# A minibinder against a Verrucomicrobiota AraC family regulator

A tryptophan lies at the centre of this site on an AraC family transcriptional regulator from Verrucomicrobiota, and two helices of a 68-residue minibinder close around it. Nothing here is measured: all structures and effects on binding are a model's predictions.

Target: MKPSTLLAHDPRMARVRTQLGRNLDEPLDLETLARDAGVSVRQLERVFARCWGESPRACRRRLRLERAARRLRRSRRSILTIALEAGYASHEAFTRGFTARFGRGPAEYRKSGDVTTAPRDRHMMWTQAWATGLRRHVERPTQTRDTGPA

Starting binder: PETEEERDYRRIRELFLQAYNLDAEIDGSGRIDEEKNRRLRSILEEMMSLAKKVGDPFLQAFLVDMLN

Here is the predicted structure of the unmutated complex.
């Protein structure tokens, strides 16, 4: 596999993406993000989607749901608290959005500690990170030593 | 001979596997384990330091997500 210039994305959009991740609890302010990146809001939306495959707003929603999934398994926070932190106004709305993303409701997801019962959602996060965030050295992709997650 | 950048990426890949496996242990245990949570954060932070050194903005974005 040779990730051509497709993986060499716009560094400004990587910084915007990082800023989105650092500010998940703040209101989304596209004007400020665009200004900080030196682009218009229209250009931000277009270039960000080209780089990341989703709008900045969709990206923020997804990141909030992924953080919610981690909090469900790694904290004692109530599901309602986690739903509010993910930007949902109600438990029911959160359950629908979470189920659409992870294939099961938040309460069921929290109770199922078995990696095999949720391999699609967790494995996909790590696999996508591996594929998009890491470069391959061309000369010796020796499989047995540098194999990523199964 | 392996370049410094290649060495840094090899270390990142090693840390990635450790983080992936520890993340799976945390999720599979069914219990809150603060020591494992701290250890996972430490691994991710070392990866972030390396990601900044090699100048990889996409890896940095991923690590911000995981450190949330």
């Amino acid at each position: 596999m040779k990730p051509s210039t497709l993986l060499a994305h716009d560094p400004r959009m990587a910084r915007v993406r990082t800023q989105l991740g650092r500010n998940l609890d703040e209101p989304l302010d596209l004007e400020t993000l665009a200004r900080d990146a030196g682009v218009s809001v229209r250009q931000l939306e277009r270039v960000f989607a080209r780089c990341w495959g989703e709008s900045p707003r969709a990206c923020r929603r997804r990141l909030r749901l992924e953080r919610a999934a981690r909090r469900l398994r790694r904290s004692r926070r109530s599901i309602l608290t986690i739903a509010l932190e993910a930007g949902y106004a109600s438990h029911e709305a959160f359950t629908r959005g979470f189920t659409a993303r992870f294939g099961r409701g938040p309460a069921e997801y929290r109770k199922s500690g078995d990696v095999t019962t949720a391999p699609r959602d967790r494995h996909m996060m790590w696999t996508q990170a591996w594929a998009t965030g890491l470069r391959r050295h061309v000369e010796r992709p020796t499989q047995t030593r540098d194999t990523g997650p199964a | 001979p392996e370049t410094e950048e290649e060495r840094d990426y090899r270390r990142i890949r090693e840390l990635f596997l450790q983080a992936y496996n520890l993340d799976a242990e945390i999720d599979g245990s069914g219990r809150i384990d603060e020591e494992k949570n701290r250890r996972l954060r430490s691994i991710l932070e070392e990866m972030m330091s390396l990601a900044k050194k090699v100048g990889d903005p996409f890896l940095q974005a991923f690590l911000v997500d995981m450190l949330n």

The tryptophan is target W126, surrounded by binder F16, A19, Y20 and D23 from helix 1 and F62 and M66 from helix 3. Helix 1 also reaches target R73, R74 and R122, while helix 3 runs past target H9, A14, R17 and W52. Every swap is in the binder, and each step starts from the best design so far.

## The end of helix 1 and the start of helix 3

Step 1 swaps G to S at position 28, where the glycine in helix 1 grazes target G113 and D114. The binder is predicted to be tighter than the starting design, and S28 is kept. The serine only brushes target V115, while binder N68 gains target L24 and binder D27 loses its salt bridge to target R73. These contacts do not clearly explain the gain.

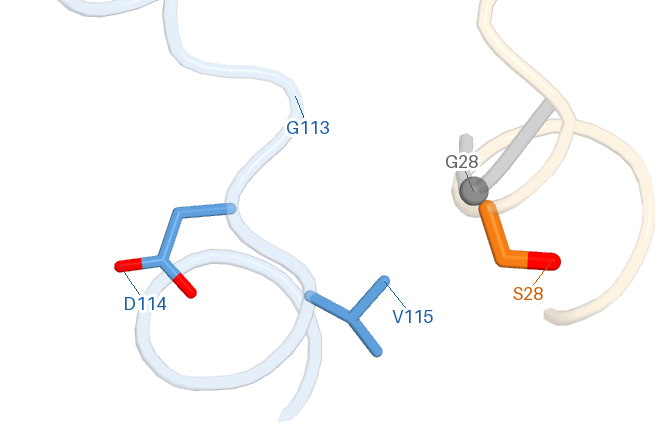
G to S at position 28 beside target G113, D114 and V115, with the old residue gray, the new orange and the target blue. Throughout, dashed lines are the polar contacts of just the one model drawn; a bond that most other predictions lack is treated as absent in the text.

Step 2 swaps S to D at position 28, near target V115, and F to M at position 58, whose ring rests on target H9 and W52. In silico, the pair should lower affinity, and it is dropped. No reliable pose emerges, so the lost ring and the added charge both remain suspects.

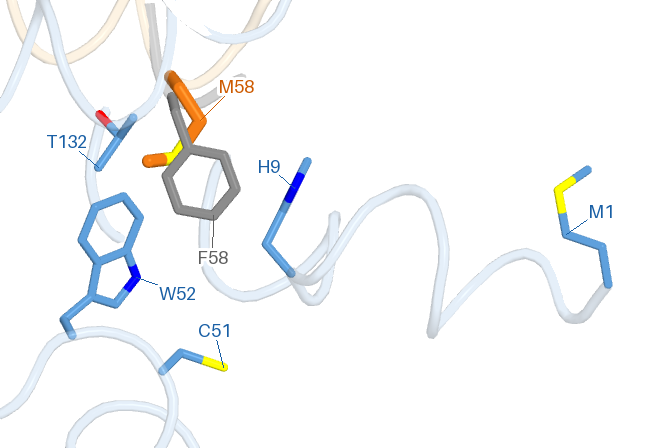
F to M at position 58 near target H9 and W52.

Step 3 swaps F to Y at position 58 alone, again at target H9 and W52. With tyrosine in place, the modelled binder appears to match the best design so far, and F58 stays. Tyrosine keeps both contacts, adds target A14 and T132, and hydrogen-bonds to target H9 and the D10 backbone. Those bonds may only repay the cost of taking the hydroxyl out of water.

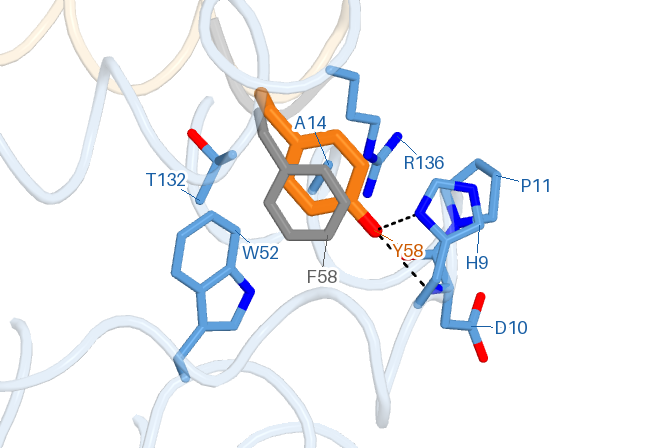
F to Y at position 58 near target H9, D10 and W52.

## The hydrophobic face and its margins

Step 4 makes two swaps in helix 1: I to V at position 12, which grazes target L134, and F to W at position 16, which lies against target W126, W130 and L134. Predicted binding is on par with the best design so far, and neither is kept. V12 has no lasting contact, while W16 holds both target tryptophans and trades L134 for A129, suggesting room for a larger ring.

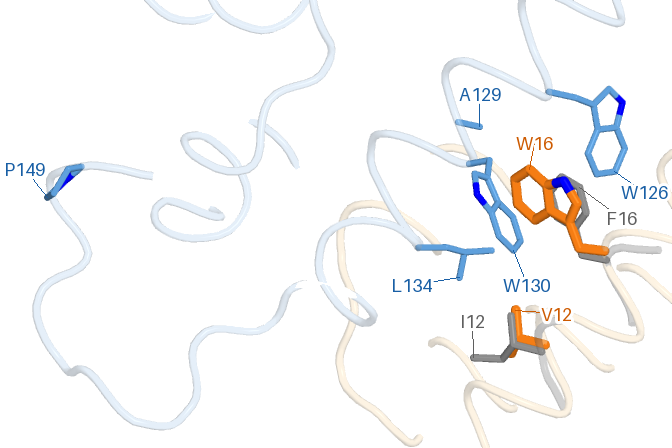
F to W at position 16 and I to V at position 12, near target W126, W130 and L134.

Step 5 swaps F to V at position 16, in that same patch, and S to F at position 28, beside target V115. Computed affinity falls, so both are discarded. The pose is uncertain; valine may be too short to cover the tryptophans, though the added bulk at 28 could also matter.

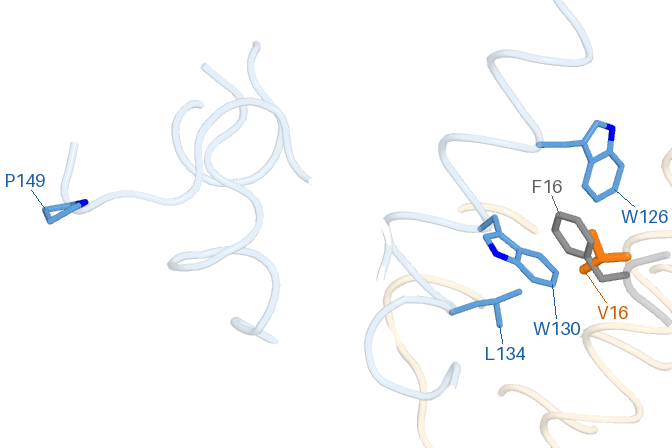
F to V at position 16 near target W126, W130 and L134.

Step 6 swaps Y to R at position 9, where helix 1 leans on target H137. With arginine in place, the binder is predicted to underperform the best design so far, and Y9 stays. R9 hardly reaches the histidine; elsewhere, binder D27 regains target R73 and binder N68 loses target L24. A flat ring probably packs against histidine better than a flexible, charged chain does.

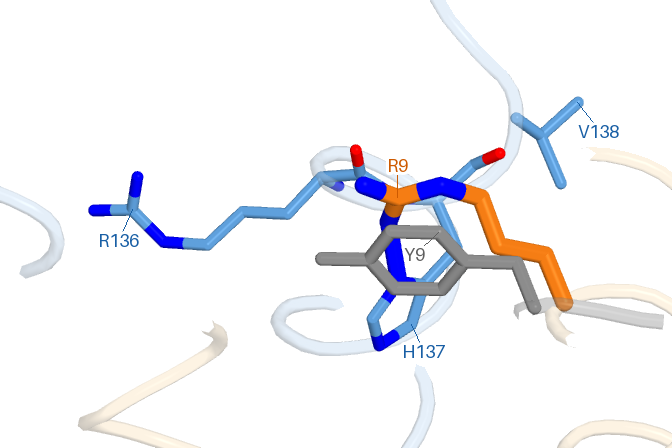
Y to R at position 9 near target R136, H137 and V138.

Step 7 combines Y to R at position 9 with F to Q at position 58, replacing the rings on target H137 and on target H9 and W52. The binder is predicted to be looser, and the pair is dropped. No dependable pose shows why, although R9 alone already carries a cost.

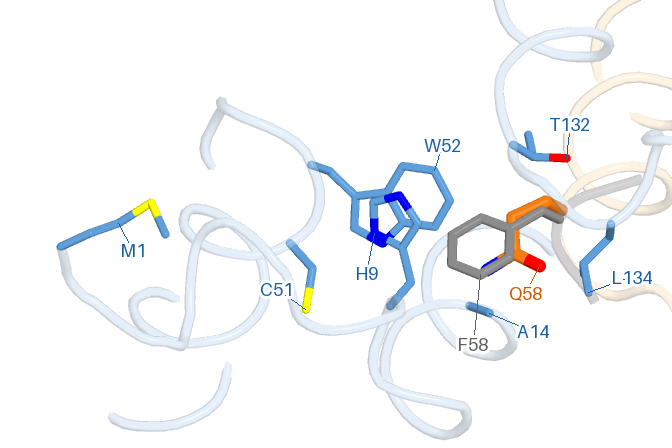
F to Q at position 58 near target H9, A14 and W52.

Step 8 swaps R to T at position 13, which meets target V138, and F to Y at position 58, at target H9 and W52. In silico, these should not alter affinity, and neither is kept. T13 touches target W130 and V138, so arginine's charge seems dispensable. Y58 now lies on target L7, A14 and T132 without its earlier hydrogen bonds, suggesting that the ring can sit in several ways.

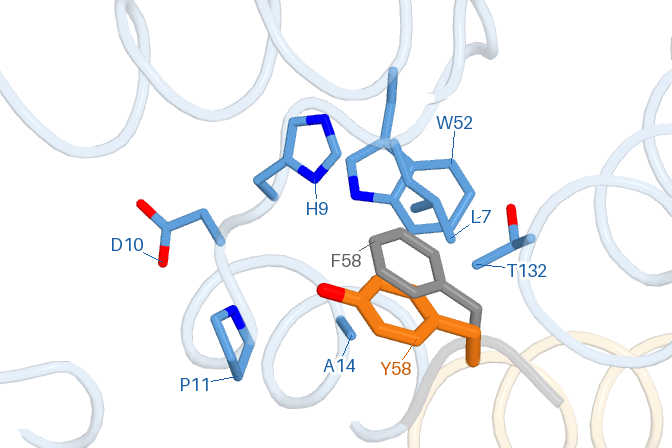
F to Y at position 58 near target L7, A14 and T132.

Step 9 swaps L to W at position 17, which has no consistent partner, and F to L at position 62, which covers target W126 and A129. With both in place, the modelled binder appears to match the best design so far, which stands. W17 picks up target W130, while L62 retains only target A129. The gain and loss may cancel.

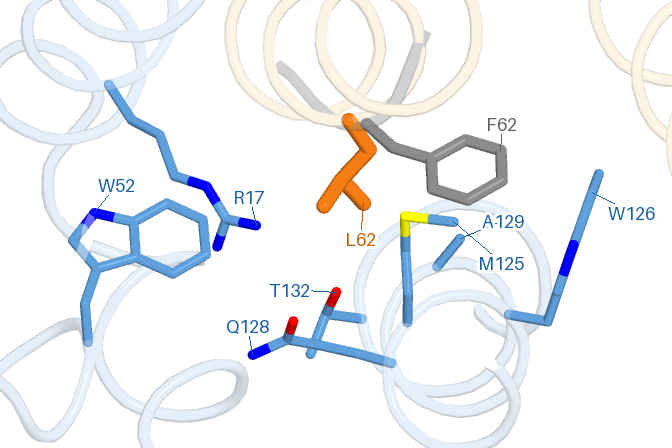
F to L at position 62 near target M125, W126 and A129.

Step 10 swaps D to S at position 23 and I to S at position 32. The aspartate forms salt bridges with target R74 and R122 and hydrogen-bonds to W126; the loop isoleucine lies along target R74, S75 and R76. Predicted binding is far looser, and both swaps are rejected. There is no reliable pose, but serine plausibly replaces neither the charge nor the packing, and the two losses cannot be separated.

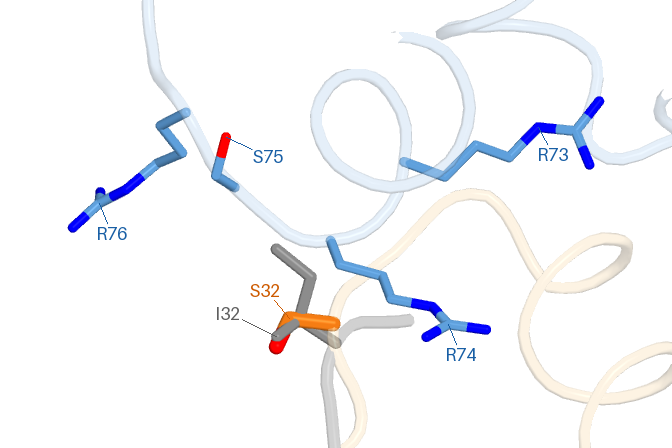
I to S at position 32 near target R74, S75 and R76.

Step 11 swaps F to M at position 16, against target W126, W130 and L134. In silico, affinity should hold steady, and F16 stays. Methionine preserves these contacts and adds target A129, so hydrophobic reach may matter more here than aromaticity.

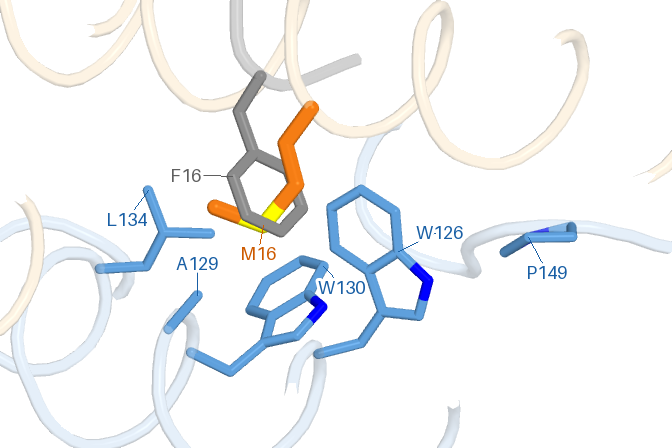
F to M at position 16 near target W126, A129, W130 and L134.

## The arginine-rich rim and helix 3

Step 12 swaps D to E at position 27, salt-bridged to target R74, and A to V at position 61, against target R17. With both in place, the binder is predicted to outbind the best design so far, and both carry forward. E27 bridges target R73 and R74 and touches R122, while V61 spans target A14, R17 and W52. Binder E34 also pairs with target R76, and binder F58 trades target W52 for A8. Longer reach, fuller packing or both could be responsible.

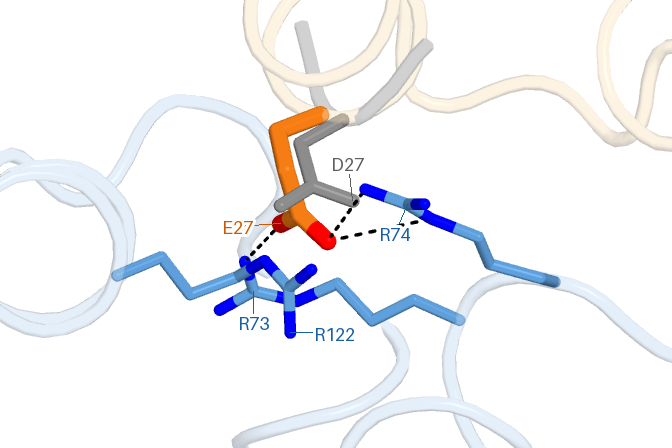
D to E at position 27 near target R73, R74 and R122.

Step 13 swaps F to Q at position 58, now lying along target A8 to P11 and A14, and D to N at position 65, which has a salt bridge to target R17 and a backbone hydrogen bond with target R70. The binder is predicted to be much looser, and neither is kept. No pose can be trusted, but removing both a ring and a charge may unseat helix 3.

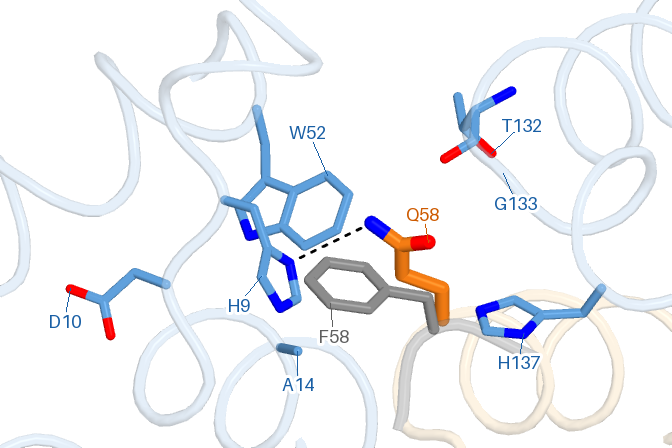
F to Q at position 58 near target H9, D10 and A14.

Step 14 swaps F to I at position 16, on target W126 and W130, and E to I at position 27, paired with target R73 and R74. In silico, this should lower affinity, and both are dropped. I16 still meets both tryptophans, and I27 touches target R73, V115 and R122 but cannot form salt bridges. Binder D23 also loses its hydrogen bond to target W126. The missing charge is a plausible cause, though it is not isolated.

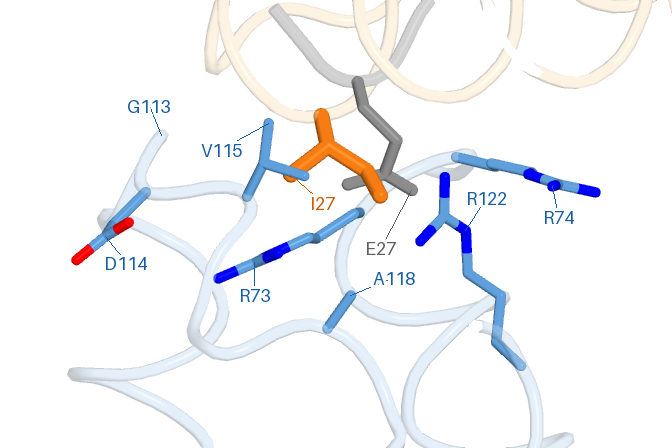
E to I at position 27 near target R73, R74, V115 and R122.

Step 15 swaps R to I at position 13, now just brushing target E139, and E to P at position 27, the partner of target R73 and R74. With these in place, the modelled binder falls far short of the best design so far, and both are discarded. The pose is unresolved. Proline removes the charge and may distort helix 1, though I13 could contribute.

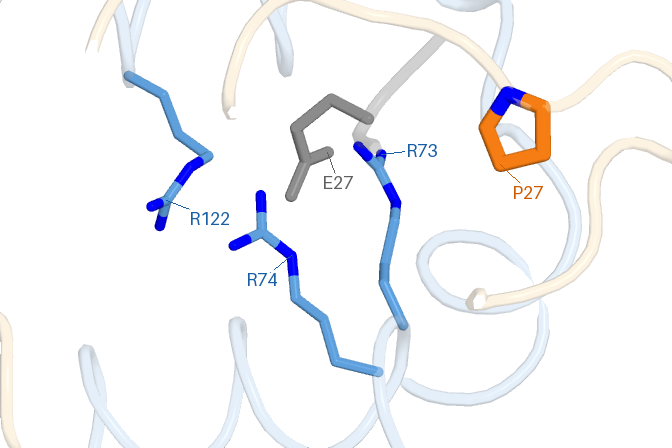
E to P at position 27, laid onto the earlier design's pose, near target R73, R74 and R122.

Step 16 swaps S to V at position 28, currently without a stable contact, and P to T at position 57, which sits on target P11 and A14. Predicted binding is far looser, so neither stays. V28 reaches target V115, but T57 only skims target A14; binder F58 loses target H9, and binder E34 loses target R76. Proline may help seat the start of helix 3, although valine could share the blame.

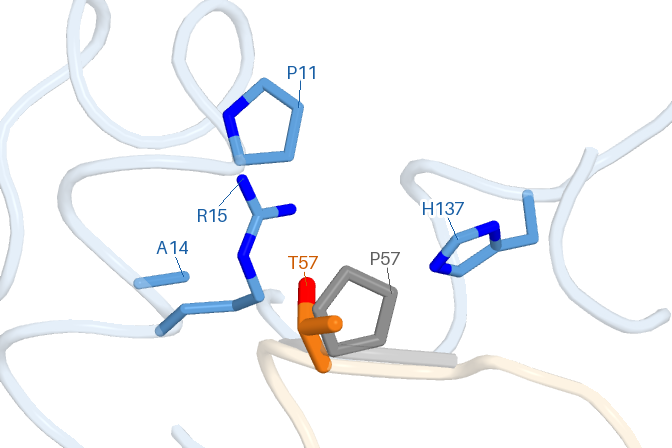
P to T at position 57 near target P11 and A14.

Step 17 swaps I to V at position 26, against target R74, and E to D at position 27, which bridges target R73 and R74. In silico, the pair should lower affinity sharply, and it is rejected. V26 makes no lasting contact, and D27 scarcely reaches target R73. Earlier designs accommodate D27, so the cost may come from V26 or from shortening both neighbours together.

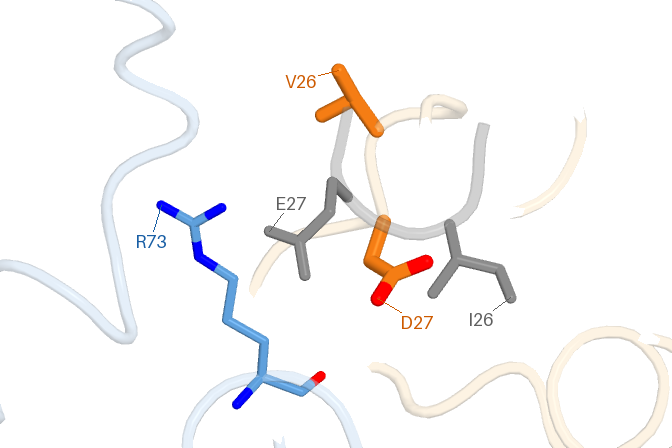
E to D at position 27 and I to V at position 26 near target R73, with the old binder laid onto the new pose.

Step 18 swaps F to I at position 16, on target W126 and W130, and I to S at position 32, along target R74 to R76. With both in place, the binder is expected to underperform by a wide margin, and neither is kept. No reliable pose emerges. S32 also features in step 10, which points to lost loop packing without proving it.

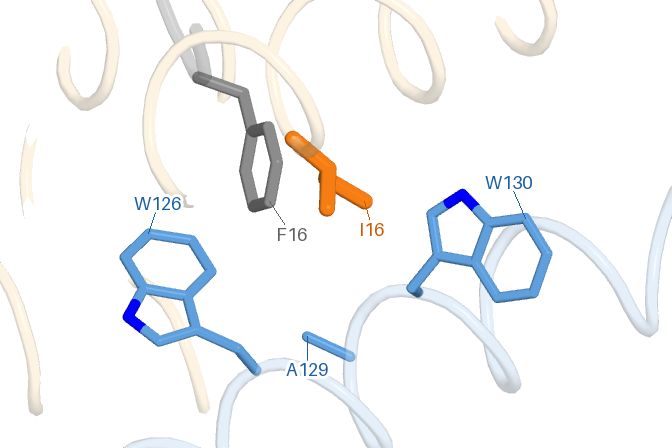
F to I at position 16 near target W126, A129 and W130.

Step 19 swaps K to E at position 52, where helix 2 holds a positive charge close to target R22, and F to Y at position 58, along target A8 to P11 and A14. The binder is predicted to be far tighter than the best design so far, and both are kept. E52 forms a salt bridge with target R22. Y58 contacts target H9, A14 and W52 and hydrogen-bonds to H9 and the D10 backbone, while binder V61 gains a backbone hydrogen bond with target T18. Turning repulsion into attraction is a likely reason, since Y58 alone changes little in step 3, but neither swap is isolated in this background.

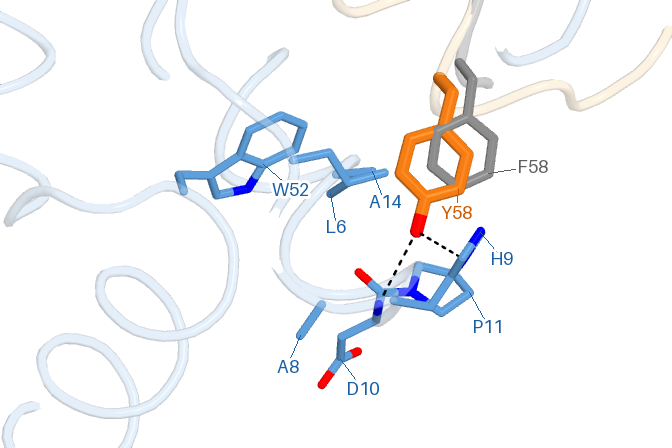
F to Y at position 58 near target H9, D10, A14 and W52.

## The whole interface

The best design overall comes from step 19. It carries S28, E27, V61, E52 and Y58, has a confidently modelled interface, and is predicted to bind far more tightly than the starting binder.

Final binder: PETEEERDYRRIRELFLQAYNLDAEIESSGRIDEEKNRRLRSILEEMMSLAEKVGDPYLQVFLVDMLN

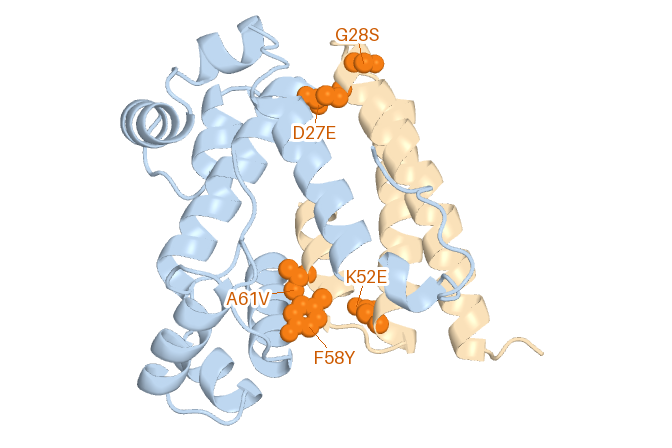
The final complex, with the target pale blue, the binder pale orange and side chains that differ from the start as orange spheres.

The predictions favor a hydrophobic centre edged with acids. Binder position 16 suits a large nonpolar side chain against target W126 and W130, with F, W and M all tolerated. Aromatic rings suit position 9, on target H137, and position 58, by target H9. The favored acids are binder D23, E27, E52 and D65, facing target R74, R122, R22 and R17. Binder I26, I32, P57 and V61 supply close packing, though the evidence for these and for the acids comes from paired swaps.

The same predictions argue against placing a positive charge beside target R22, neutralizing the acids, trading the rings at 9 and 58 for flexible chains, shrinking the side chains along target R74, or putting proline into helix 1 at position 27.